User: My target is a DUF3617 domain-containing protein from Pseudomonadota, possibly just one domain of it: MPRFIPITLALFATSFSAFAQNPIDTQPGMWEYRTETKMTGMPMAIPPQIFQRCITPQDVAQNKQLINGGQANNPCTISNFKAGSGKLSFDFACKNPQGMMKGSTSGNASPTSLDLETRVQMVPPQQGMSDMTQKMKAKRIGDC

My starting design is a 70-residue minibinder: SELLRPFRQLFFFVRQVRRERRERGEEDEGEDARLAIFLQMQAQAHAAILGFSKDEVERALRPFYRFFFD

In silico complex, binder last:
């Protein structure tokens, strides 16, 4: 009777998150965001929104800071995505019960920073409101 | 939740605008609808850029929708 126990080699399984690689190689860590918004039909200045997020390696793998379009639970579809030489741009469309939001984003991006401008249009316009511009600056400020 | 902070900041701004206009007797019938549309556009723009899911956006806005539309 042969008493041979086959030794199972442990395969180094690399994560399947390679398909979802972040195109600007976002560095995980604590990030601070500043968003400035202007909207047609708002008579008062909208205060800047300042907030922090811990961006984990899993968040990067899932493109939680940049949408890689086509995910089932994403409220928006991304198209015309371009990234390179510290720049990025893309278009997006988001459906909601009131209609469709369409927009475009462009600007500078690095592993530790974002400096983006976004233009958004509500289609059709609602309550006299149709156009919004947003400037977002973000910076990695340390570890979580 | 850290995911809710940008929406919470906007909600407090919207409430303050509404309160000040009411105190001045300057309410109008479309103001709440315009403020809700503004909140929706902001939430979806952040979702497009920062990768918030539809469920995260809806959870963040649900209490504020009840404030405006209930």

How does it sit?

Model: Helix 1 lies along the target's Met42 to Arg53 stretch. Helix 2 crosses a largely hydrophobic face of strands, including the target's Phe92, Met101, Val120 and Met136, and the following loop and helix 3 reach its Lys64 and Asn73. All structures here are computed, so every effect on binding is a prediction rather than a measurement.

User: With the mutation Arg34Lys, does the binder hold onto the target as well as before?

Model: Yes, about as well, by prediction. In helix 2, lysine lies against the target's Gln127 and Met129 as arginine does, and both are long and positively charged. The starting design remains the current lead.

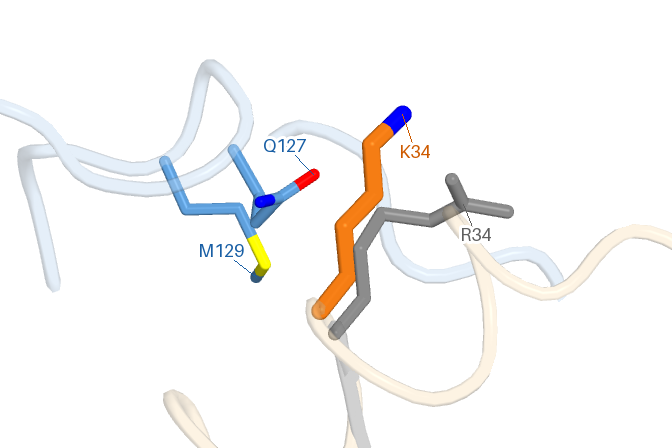
Arg34Lys beside the target's Gln127 and Met129, with the old side chain gray, the new one orange and target residues blue. Only one of the repeated predictions is pictured each time, with dashes for its possible hydrogen bonds; the text goes by what most predictions agree on, which may be fewer bonds.

User: I need something at least as good as the current lead. Does Leu50Phe clear that bar?

Model: Yes, it is predicted to surpass it. At the end of helix 2, leucine meets the target's Tyr33, Phe51 and Met136. Phenylalanine keeps these and adds Leu66, so its larger ring probably fills this greasy, aromatic pocket better. This candidate becomes the current lead.

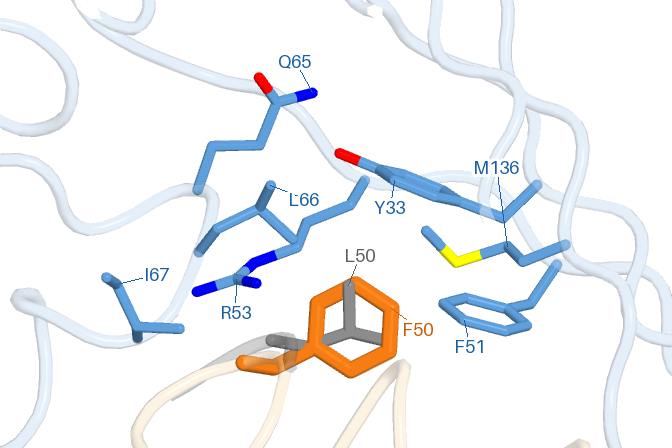
Leu50Phe among the target's Tyr33, Phe51, Leu66 and Met136.

User: Is binding diminished by Phe13Tyr together with Val17Leu?

Model: Yes, predicted binding is diminished. In helix 1, Phe13 touches the target's Met44 and Pro47, while tyrosine keeps only Pro47. Leu17 meets Met44 as valine does. The added hydroxyl may suit this nonpolar loop poorly, but either mutation could be responsible.

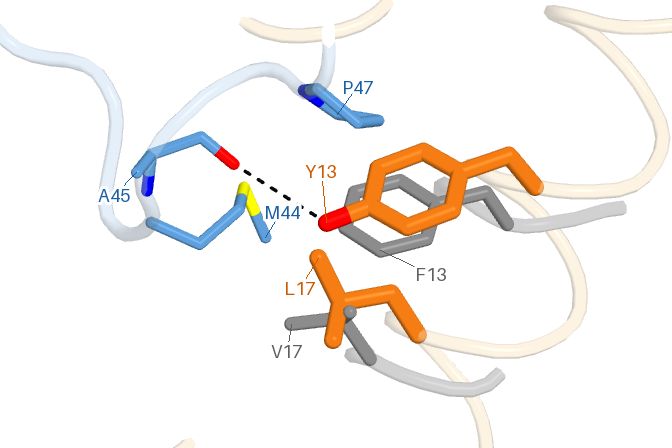
Phe13Tyr and Val17Leu near the target's Met44, Ala45 and Pro47.

User: Does the Glu2Gly candidate hold on as well as the current lead?

Model: Yes, the model has it roughly level. Glu2, at the start of helix 1, only grazes the target's Gln52, and glycine brushes Phe51 and Gln52, so there seems little to lose in this pose. The mutation is not carried forward.

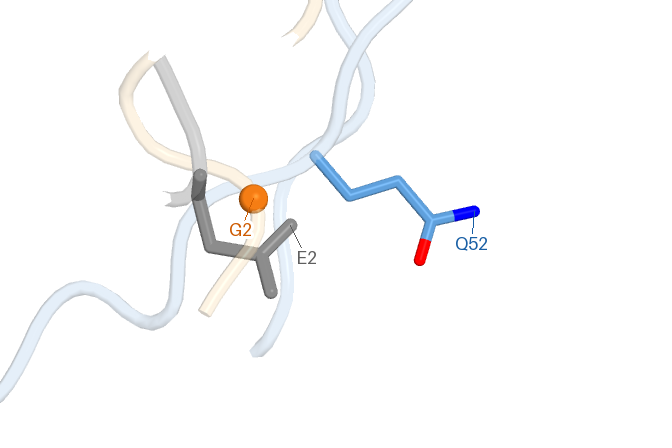
Glu2Gly beside the target's Gln52.

User: Does Ala48Phe measure up to the current lead?

Model: No, it is predicted to fall far short. Ala48 in helix 2 nestles against the target's Cys76 and Phe92. With phenylalanine, the binder has no reliable modelled placement, so new contacts cannot be read. The ring is probably too big for the space.

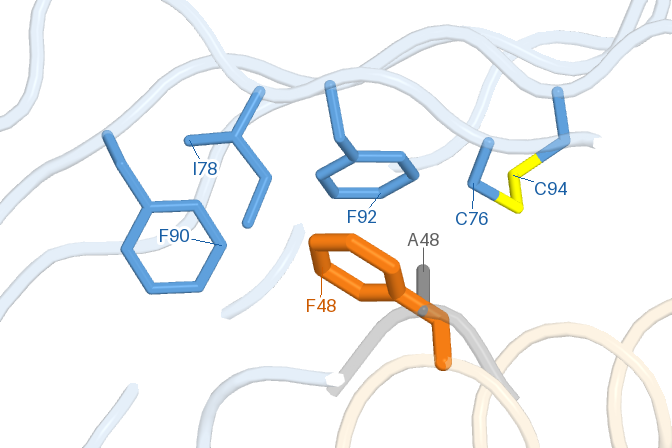
Ala48Phe near the target's Cys76, Ile78, Phe90, Phe92 and Cys94.

User: Do Leu35Asn and Phe52Trp together weaken binding?

Model: Yes, severely in the prediction, which finds no trustworthy arrangement for the complex. Leu35 in helix 2 rests on the target's Met42, Pro43 and Met44, while Phe52, in the following loop, skims Arg53, Asn74 and Pro75. Asparagine gives up a hydrophobic surface and tryptophan adds bulk, and either could do the damage.

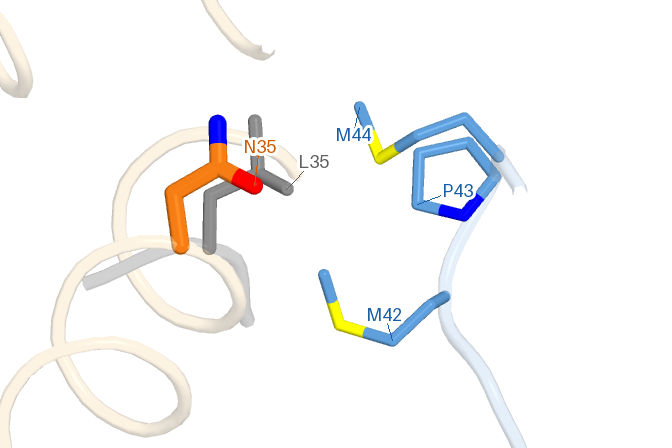
Leu35Asn by the target's Met42, Pro43 and Met44, with the variant laid onto the earlier design's pose.

User: With Pro6Ile and Ala36Tyr, does the binder hold on as well as before?

Model: Yes, and it is predicted to hold better. Ile6 keeps proline's contact with the target's Phe51, though a backbone hydrogen bond to Gln49 goes. Nearby, the binder's Glu2 gains a salt bridge to the target's Arg53. Position 36 in helix 2 makes no lasting target contact with either side chain. Removing proline may steady helix 1, but the credit belongs to the pair, and both join the current lead.

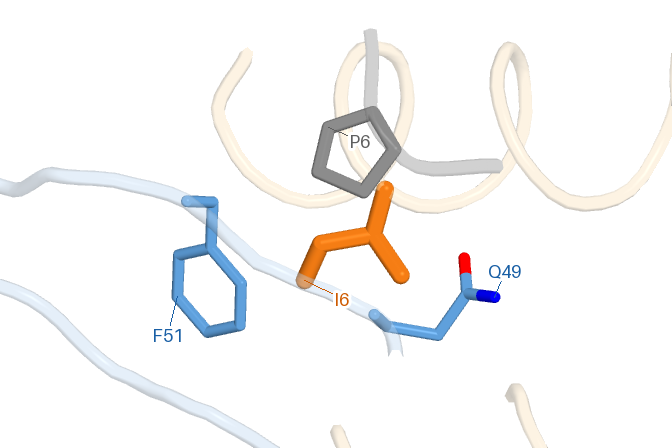
Pro6Ile beside the target's Gln49 and Phe51.

User: Does Ala47Val match the current lead?

Model: No, it falls far short in the prediction. Both residues touch the target's Pro75, but the backbone hydrogen bond from this helix 2 position moves from the target's Asn74 to Asn68. The binder's Gln44 also loses its hydrogen bonds to Lys95 and Asn96 on the target. Branched valine may crowd a close approach.

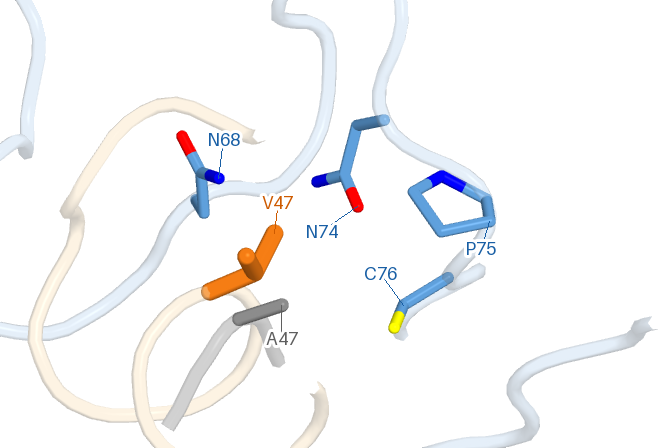
Ala47Val near the target's Asn68, Asn74 and Pro75.

User: Is binding diminished by Ala33Ser?

Model: No, predicted binding is about unchanged. Ala33 in helix 2 leans on the target's Gln127, and serine only grazes it, suggesting that this contact matters little. The current lead stays.

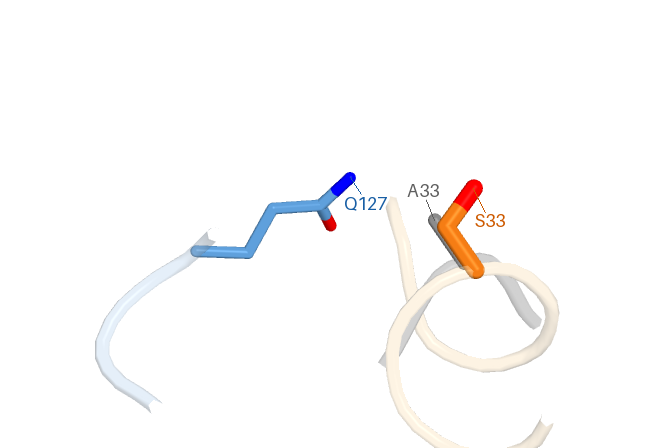
Ala33Ser beside the target's Gln127.

User: Does the Ala45Ile candidate keep its hold on the target?

Model: Yes, and the modelled hold improves. From helix 2, alanine hardly reaches the target's Met101, Val120, Met132 and Gln134. Isoleucine settles against Val120, which the binder's Met41 no longer touches, and plausibly fills a hydrophobic gap. This becomes the current lead.

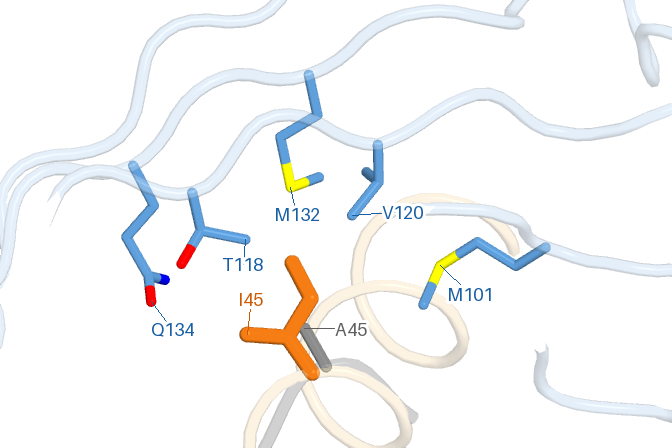
Ala45Ile among the target's Met101, Val120, Met132 and Gln134.

User: Does Ile37Thr reach the standard of the current lead?

Model: No, it is predicted to fall short. Ile37 in helix 2 spans the target's Gln126 and Gln127, whereas threonine keeps only Gln126. The smaller, more polar side chain probably covers less of that loop.

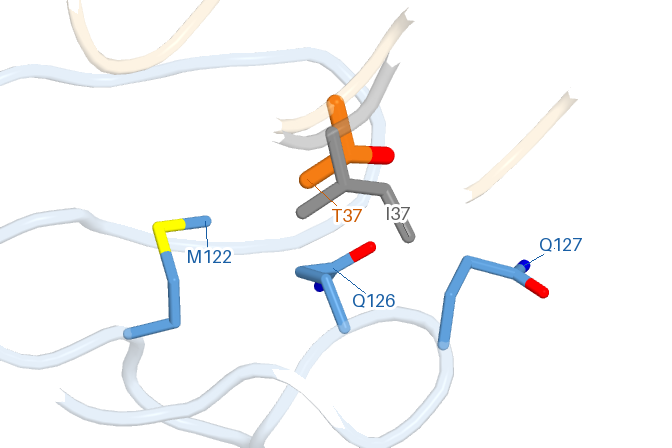
Ile37Thr near the target's Met122, Gln126 and Gln127.

User: Does Ala33Arg reduce binding?

Model: No, computed binding is essentially undiminished. Arginine touches the target's Gln127 just as alanine does. With serine also tolerated, this looks like an edge position with room to spare. The current lead keeps alanine.

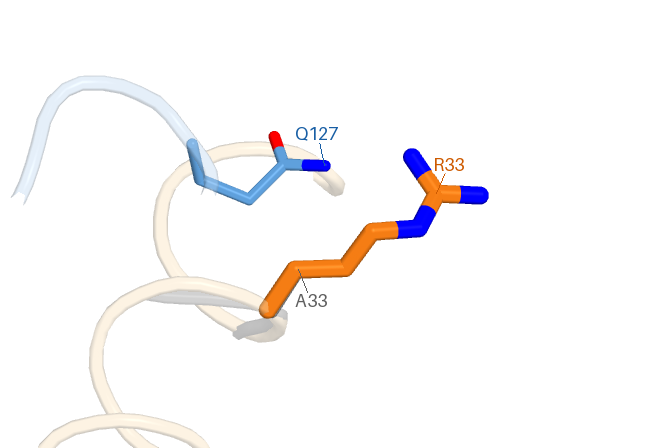
Ala33Arg beside the target's Gln127.

User: With Phe13His, does the binder hold on as well?

Model: No, its predicted hold is far weaker. In the current lead, Phe13 lies across the target's Met42, Met44, Ala45, Ile46 and Pro47. Histidine makes no lasting contact, the binder shifts, and its Glu2 loses the salt bridge to the target's Arg53. As with the tyrosine candidate, a more polar ring seems ill suited to this loop.

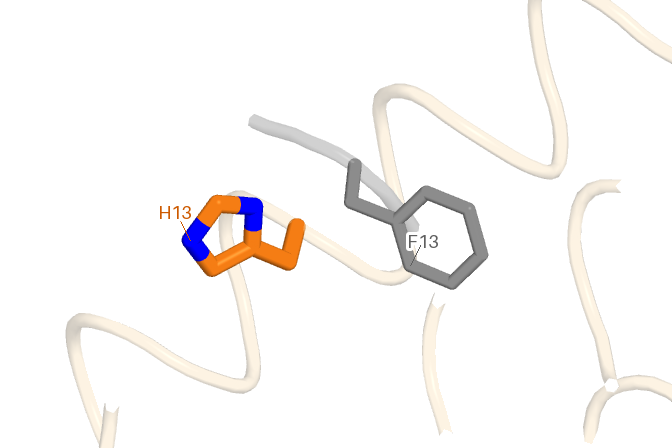
Phe13His, with the old binder laid onto the new pose and no target residue close enough to be drawn.

User: Is Met41Leu at least as good as the current lead?

Model: No, it is predicted to be much worse. Leucine meets the same target residues from helix 2, namely Met39, Met101, Met122 and Met132, so these contacts do not explain the drop. Perhaps flexible, unbranched methionine fits this cluster in a way leucine cannot.

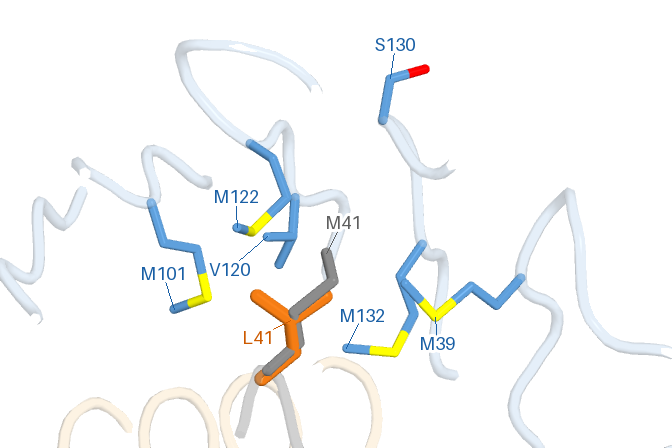
Met41Leu among the target's Met39, Met101, Met122 and Met132.

User: Is binding diminished by Gln44Leu with Lys54Ser?

Model: No, it is expected to stay about level. In helix 2, Leu44 gives up glutamine's hydrogen bond to the target's Lys95 backbone, keeps Cys94 and Met101, and adds Pro75. In helix 3, Ser54 loses lysine's contacts with the target's Asn74 and Pro75, but keeps the backbone bond to Asn73 and adds a side-chain one. Gains and losses may cancel, and neither mutation is kept.

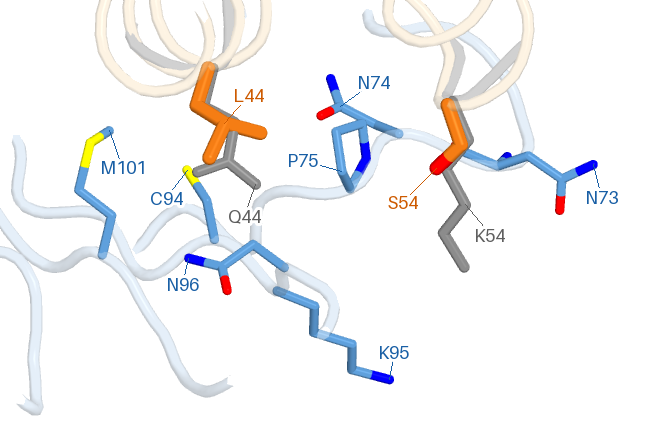
Gln44Leu and Lys54Ser near the target's Asn73, Pro75, Cys94, Lys95 and Met101.

User: Does the Ala48Leu candidate hold on as well as the current lead?

Model: No, far less well in the model. Leucine keeps alanine's contacts with the target's Cys76 and Phe92 and adds Ile78, yet the binder's Arg5, Glu31 and Gln42 lose contacts elsewhere. Together with the phenylalanine result, this suggests that bulk here unseats the binder, even when it is hydrophobic.

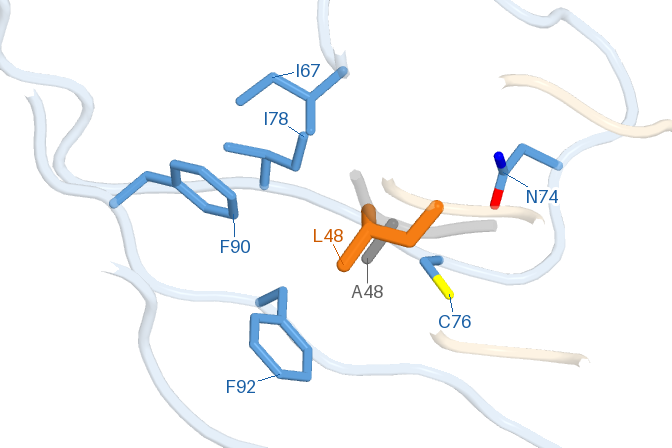
Ala48Leu near the target's Cys76, Ile78 and Phe92.

User: Do Phe13Leu and Glu31Gln together clear the bar set by the current lead?

Model: Yes, they are predicted to roughly match it. Leu13 covers less of the target's loop than phenylalanine, touching Pro47 and Gln49, while the binder's Val17 picks up the target's Ile46. In helix 2, Gln31 leaves the target's Pro43 and skims Met44. Position 13 may need nonpolar character more than a ring, though leucine is not tested alone. The current lead stands.

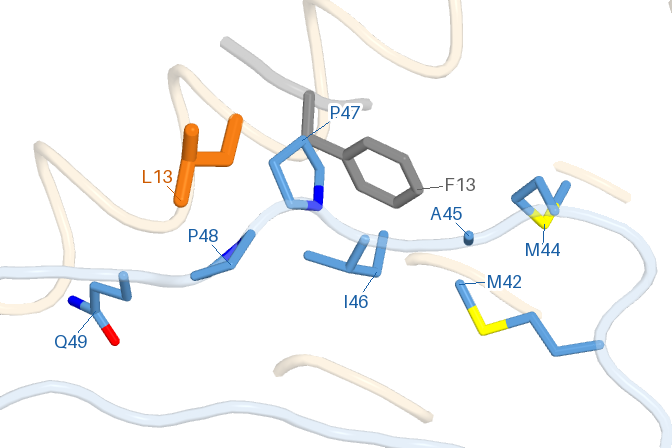
Phe13Leu along the target's Met42 to Gln49 stretch.

User: Does binding suffer with Leu10Pro and Arg34Lys?

Model: No, predicted binding is about the same. Pro10 touches the target's Gln49 as leucine does. Lys34 keeps arginine's contacts with the target's Gln127 and Met129, adding a hydrogen bond to the Gln127 backbone. Proline usually strains a helix, and the contacts do not explain its tolerance here. Neither mutation is carried forward.

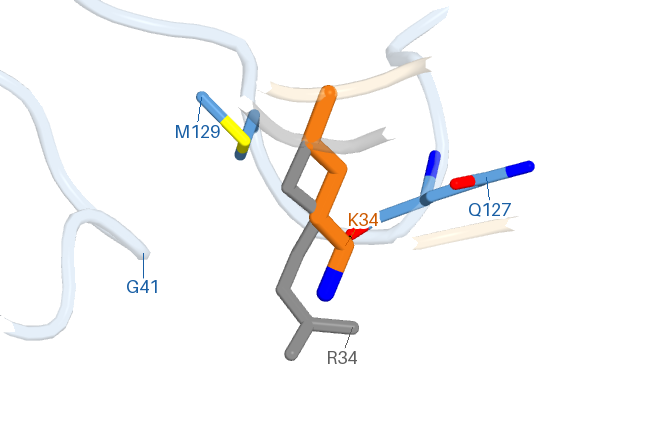
Arg34Lys near the target's Gly41, Gln127 and Met129.

User: With Arg34Met and Ile45Lys, does the binder hold on as well as before?

Model: No, it is predicted to hold far less well. Met34 keeps the target's Met129 but loses Gln127. Lys45 abandons isoleucine's contact with the target's Val120 to hydrogen-bond with Thr37 and Gln134, and the binder shifts. A charge in that hydrophobic gap is the likelier culprit, but the mutations are not separated.

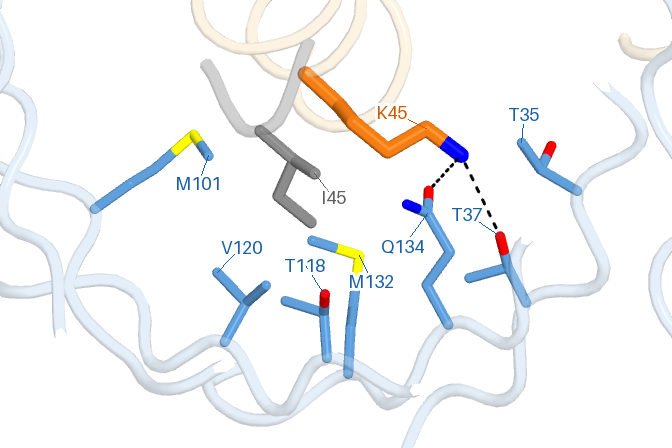
Ile45Lys near the target's Thr37, Val120 and Gln134.

User: Which design is best overall?

Model: The one combining Leu50Phe, Pro6Ile, Ala36Tyr and Ala45Ile. It is predicted to bind far better than the start, with a confidently modelled interface.

Its sequence is: SELLRIFRQLFFFVRQVRRERRERGEEDEGEDARLYIFLQMQAQIHAAIFGFSKDEVERALRPFYRFFFD

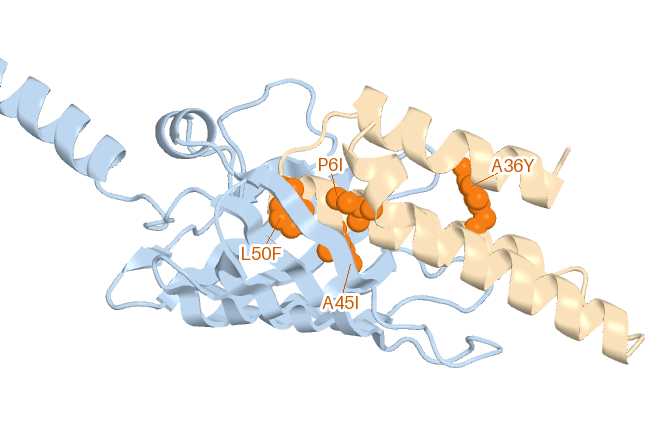
The whole final complex, with the target pale blue, the binder pale orange and side chains that differ from the start as orange spheres.

User: What does this target want from a binder?

Model: The predictions favor a closely fitted hydrophobic face on helix 2. That means phenylalanine at binder position 50 for the target's Tyr33, Phe51, Leu66 and Met136, isoleucine at 45 against Val120, methionine at 41 in the methionine cluster, and isoleucine at 37 along Gln126 and Gln127. Positions 47 and 48 do best as alanine.

On helix 1, they favor a nonpolar residue at 13 for the target's loop around Pro47, and Ile6 as part of a pair with Tyr36. Position 33 accepts small or long side chains, and 34 takes arginine or lysine.

The changes to avoid are bulk at 47 or 48, leucine at 41, threonine at 37 and a polar ring at 13. On the weaker evidence of paired mutations, the predictions also disfavor a charge at 45, and asparagine at 35 alongside tryptophan at 52.